Target, a DUF86 domain-containing protein: MGRTVLLRLSDIMDAISGIEAVIGQASFKSYTDNWGMQRAVERGLEIISEASRHIPDDLKELAPDIPWRQIAAIGNLLRHEYQRTDVRATWNIVGEHLPPLAAAIRLLTAEAERQERE

Starting minibinder: MPPEDLARNGRGYILLIKIDEPDSPARRRAEEAIAAHLESLGAVSVQVSSTPNRAYVAGLFARSRADEVRARVRAFLRERPDVGPLVREPLR

All structures, and all gains, losses and ties in binding, were computed rather than measured.

## Trial 1: Y56→W

The predicted effect of Y56→W on binding was strongly positive. On binder strand 3, tyrosine had rested against target P99 and P100 and hydrogen-bonded to the E96 backbone. Tryptophan kept the proline contacts and packed against E96 instead, suggesting that a broad aromatic face mattered more than the hydroxyl. Binder D5 and Q47 also reached target Q115 and A103, respectively. This variant became the baseline.

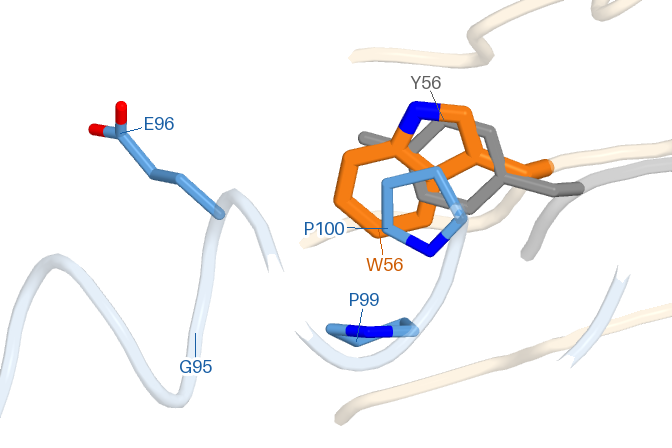
Y56→W, with the old side chain in gray, the new one in orange, and target G95, E96, P99 and P100 in blue. Each close-up shows one of several predicted models, with close polar atoms joined by dashes; the discussion ignores those that don't recur across predictions.

## Trial 2: L6→P

With L6→P in place, predicted binding was weaker than for the baseline. The loop leucine had leaned on target E111 and hydrogen-bonded to it through its backbone. Proline, which lacks a backbone NH, held no lasting contact, and binder D5 lost target Q115. The edit was dropped.

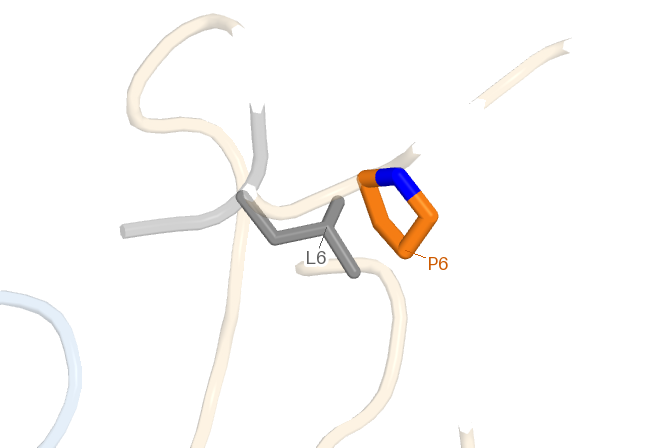
L6→P, with the old binder superposed on the new pose and no target residue near enough to draw.

## Trial 3: I14→H/W56→V

I14→H/W56→V was predicted to make the design bind far worse, and was discarded. On strand 1, I14 had formed a backbone-to-backbone hydrogen bond with target L62 and nestled among L62, A63, A104, L107 and L108. The variant could not be placed reliably. Polar histidine may have suited this nonpolar patch poorly, and valine may have left target P99 and P100 uncovered, but the effects were not separated.

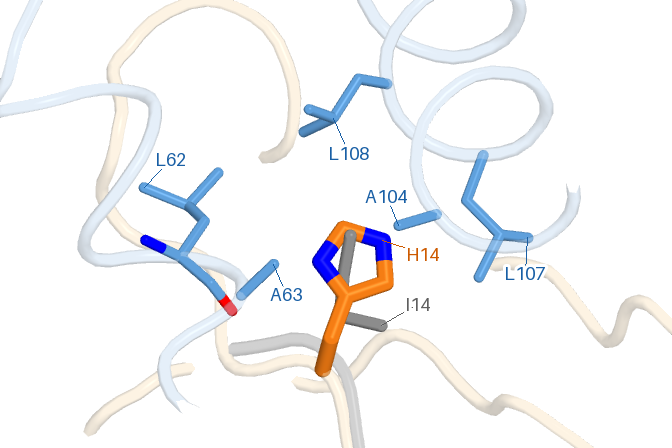
I14→H, overlaid on the earlier pose, with target L62, A63, A104, L107 and L108.

## Trial 4: A7→R/I14→W

As far as modelled binding went, A7→R/I14→W was highly detrimental, and the baseline stood. Loop residue A7 had touched target E111, and I14 had occupied the leucine-rich patch. No dependable arrangement emerged for the variant. Tryptophan was perhaps too bulky for that patch, although arginine could also have contributed.

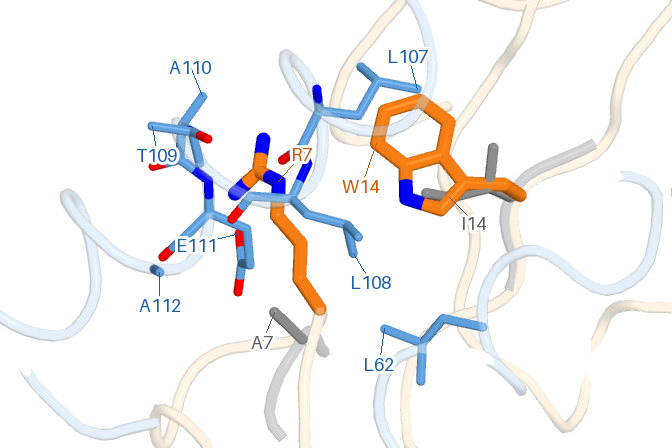
A7→R/I14→W, overlaid on the earlier pose, with target L62, L107, L108 and E111.

## Trial 5: V44→Y/S49→H

Against the baseline, the V44→Y/S49→H variant won on predicted affinity, and both strand 2 edits were kept. S49 had touched target P99 and hydrogen-bonded to its backbone. Histidine lay against target P99, A102 and A103 and hydrogen-bonded to E20 and R106, as suits a ring that can both donate and accept. V44 had only grazed target E111, and tyrosine found no steady partner, so histidine was the likelier, though unproven, cause. Binder A58 gained target A103, while binder D5, Q47 and L60 lost their packing against Q115, A103 and E111, respectively.

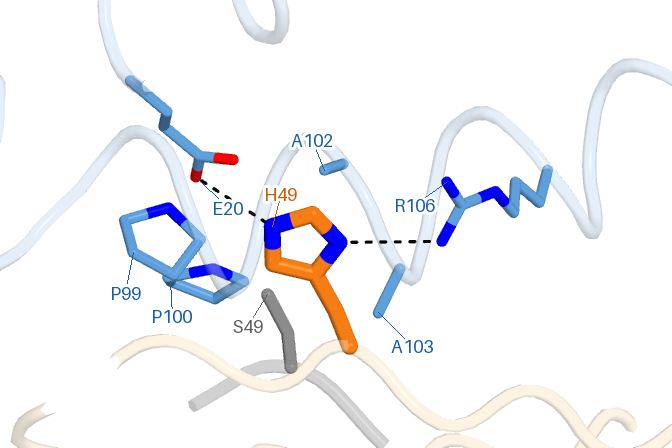
S49→H with target E20, P99, P100, A102, A103 and R106.

## Trial 6: L16→F/H49→W

The computed effect of L16→F/H49→W on binding was strongly negative, and neither edit was retained. L16, on strand 1, had contacted target I66 and P100, while H49 had linked target E20 and R106. The variant's placement was uncertain. Either larger ring may have crowded the interface, and tryptophan lacks histidine's acceptor nitrogen.

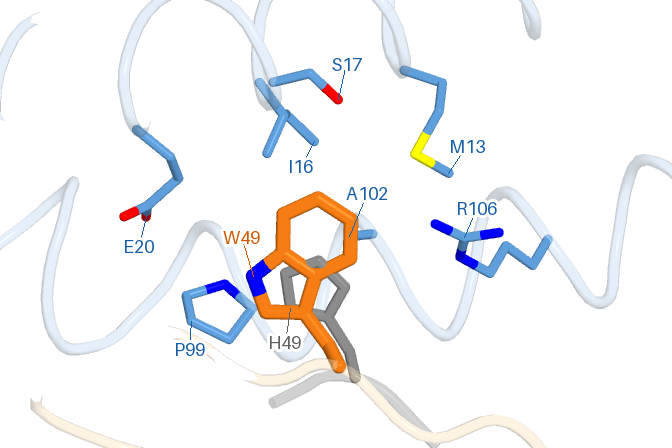
H49→W with target I16, E20, P99, A102 and R106.

## Trial 7: R54→N

With R54→N in place, modelled binding was stronger than for the baseline, and the edit was carried forward. The loop arginine had formed a salt bridge with target E96, whereas asparagine merely brushed G95 and P99. Binder L16 also lost target P100. These contacts did not explain the gain.

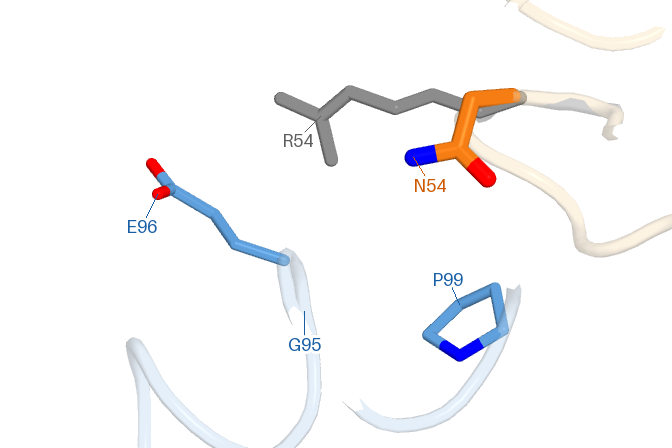
R54→N with target G95, E96 and P99.

## Trial 8: A58→W/L60→Y

A58→W/L60→Y made the design bind far worse in the prediction, and was set aside. On strand 3, A58 had sat against target A103, and L60 had skimmed L107 and E111. No trustworthy complex was obtained. Large rings may have held the strand away from the target helix, though neither edit was tested alone.

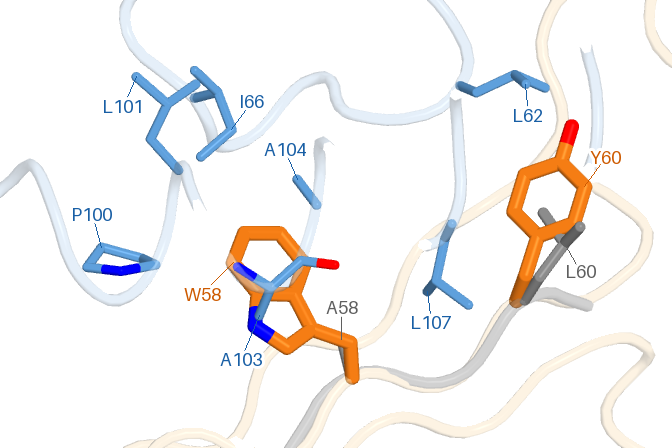
A58→W/L60→Y, overlaid on the earlier pose, with target L62, I66, A103, A104 and L107.

## Trial 9: I14→M/H49→Y

For predicted binding, I14→M/H49→Y was highly detrimental, leaving the baseline unchanged. I14 had packed among target L62, A63, L107 and L108, and H49 had bonded to E20 and R106. Their replacements could not be located with confidence. Flexible methionine may have fitted less snugly than branched isoleucine, or tyrosine may have been too long to reproduce histidine's bonds.

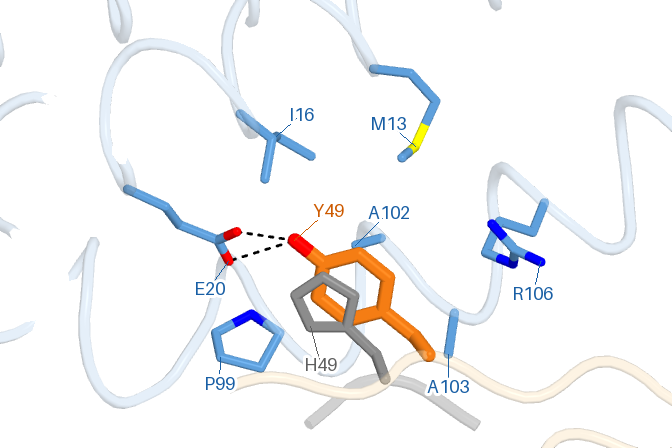
H49→Y with target E20, P99, A102, A103 and R106.

## Trial 10: A58→F

Against the baseline, the A58→F variant lost heavily on predicted affinity and was rejected. Alanine's methyl group had met target A103, and phenylalanine alone was enough to leave the binding mode unresolved. Together with trial 8, this suggested that only a small side chain fitted here.

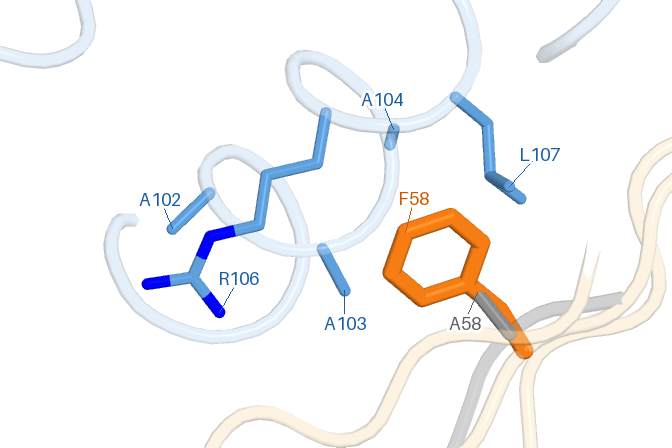
A58→F, overlaid on the earlier pose, with target A102, A103, A104, R106 and L107.

## Trial 11: R11→H

The predicted effect of R11→H on binding was neutral. Neither side chain at this loop position engaged the target consistently, which probably explained the tie. The baseline kept arginine.

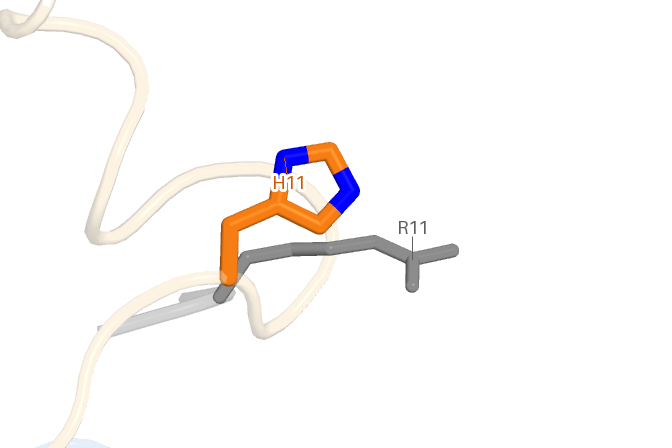
R11→H, with no target residue near enough to draw.

## Trial 12: Q47→G/P52→K

With Q47→G/P52→K in place, computed binding was stronger than for the baseline, and both edits were adopted. At loop position 52, lysine preserved proline's contact with target Q25 and added a hydrogen bond to the A26 backbone. On strand 2, Q47 had packed against target R106 and L107. Glycine scarcely reached L107, which binder A58 now contacted. The new bond, a closer approach of the sheet, or both may have helped.

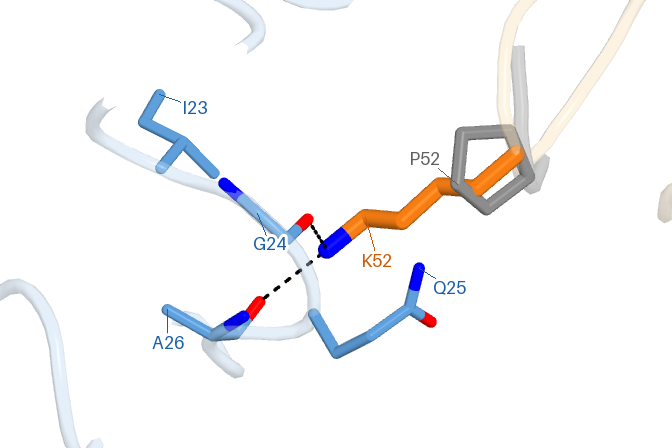
P52→K with target I23, G24, Q25 and A26.

## Trial 13: L16→T

L16→T was predicted to make the design bind worse, and was not kept. Leucine had rested on target I66, whereas the shorter, more polar threonine made no persistent contact. A new contact between binder R92 and target D65 apparently failed to offset the lost nonpolar packing.

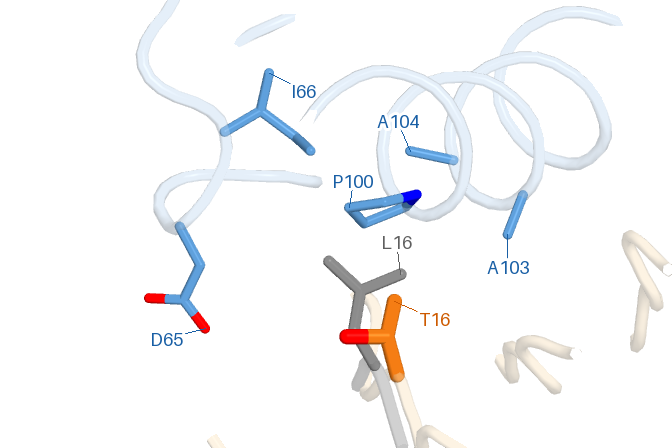
L16→T with target D65, I66, P100, A103 and A104.

## Trial 14: D5→T/W56→L

In terms of modelled binding, D5→T/W56→L was highly detrimental, so the baseline remained. Loop residue D5 had hydrogen-bonded to target Q115, and W56 had covered P99 and P100. The variant had no well-defined position on the target. As in trial 3, removal of the aromatic ring was a plausible cause, but a second edit prevented firm attribution.

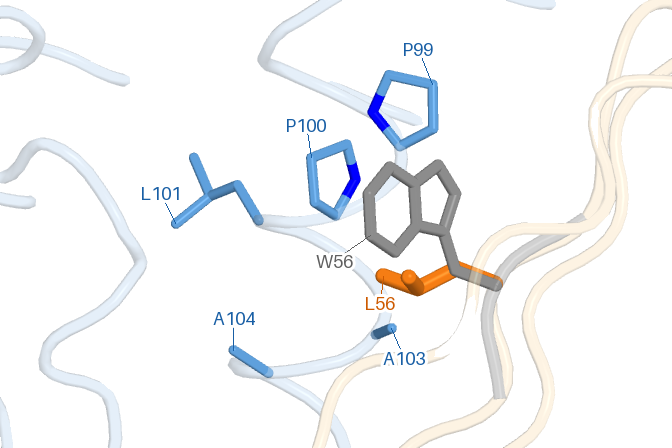
W56→L, overlaid on the earlier pose, with target P99, P100, A103 and A104.

## Trial 15: A7→M/L16→W

Against the baseline, the A7→M/L16→W variant lost by a wide margin on computed affinity and was dropped. A7 by then lay against target D58, L59 and L62, and L16 against I66. No convincing complex was predicted. Either enlargement may have overfilled its site.

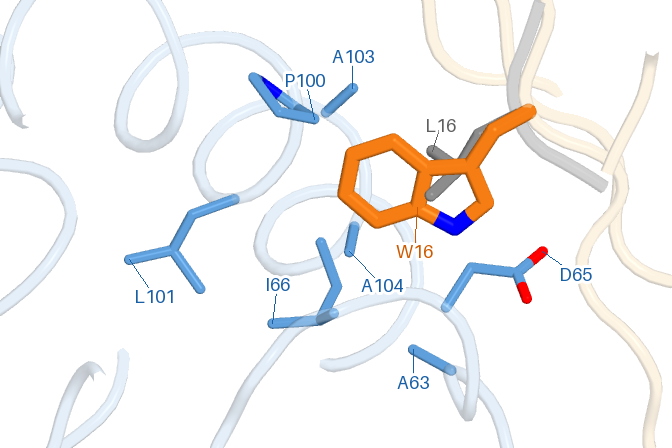
L16→W, overlaid on the earlier pose, with target A63, D65, I66, P100 and A104.

## Trial 16: D5→L

The modelled effect of D5→L on binding was neutral, and aspartate was retained. It had hydrogen-bonded to target Q115 but sat near the like-charged E111. Leucine made no stable contact, and binder A7 lost target L59. Relief of repulsion may have balanced these losses.

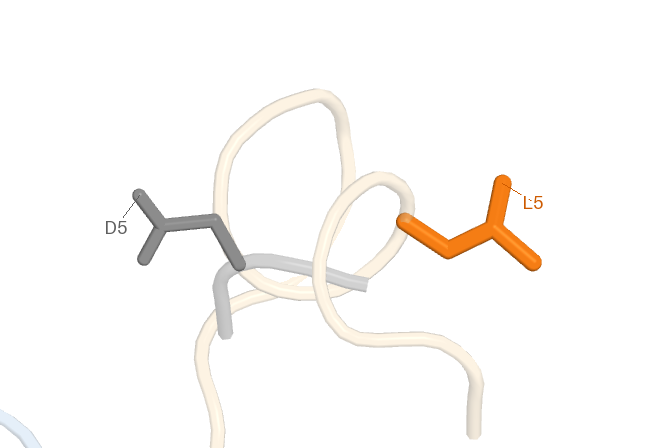
D5→L, with the old binder superposed on the new pose and no target residue near enough to draw.

## Final design and target preferences

The best design, from trial 12, carried V44→Y/Q47→G/S49→H/P52→K/R54→N/Y56→W. Its interface was confidently modelled, and it was predicted to bind far better than the starting design.

Final sequence: MPPEDLARNGRGYILLIKIDEPDSPARRRAEEAIAAHLESLGAYSVGVHSTKNNAWVAGLFARSRADEVRARVRAFLRERPDVGPLVREPLR

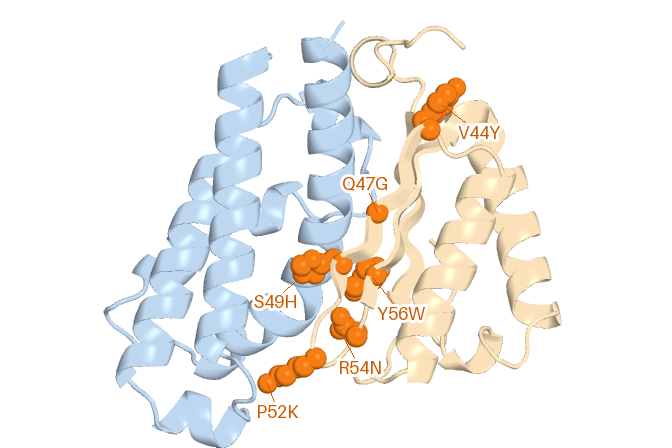
The final complex, with the target in pale blue, the binder in pale orange, and side chains that differ from the start as orange spheres.

The predictions favored a binder sheet fitted closely against target P99 to L108 and the neighboring L62 to I66. On the binder, this meant tryptophan at 56 over the target's prolines, histidine at 49 to hydrogen-bond with target E20 and R106, and a small alanine at 58. Medium-sized aliphatic residues were preferred on strand 1, with isoleucine at 14 in the leucine-rich patch and leucine at 16 against target I66. Asparagine at binder position 54 was favored for unclear reasons, and glycine at 47 and lysine at 52 were favored as a pair. Positions 5 and 11 tolerated the single edits tried.

The predictions argued against proline at binder position 6, a short polar residue at 16 and a bulky ring at 58. Less certainly, because the edits came in pairs, they also disfavored replacing I14, placing larger aromatics at 16 or 49, and giving up the ring at 56.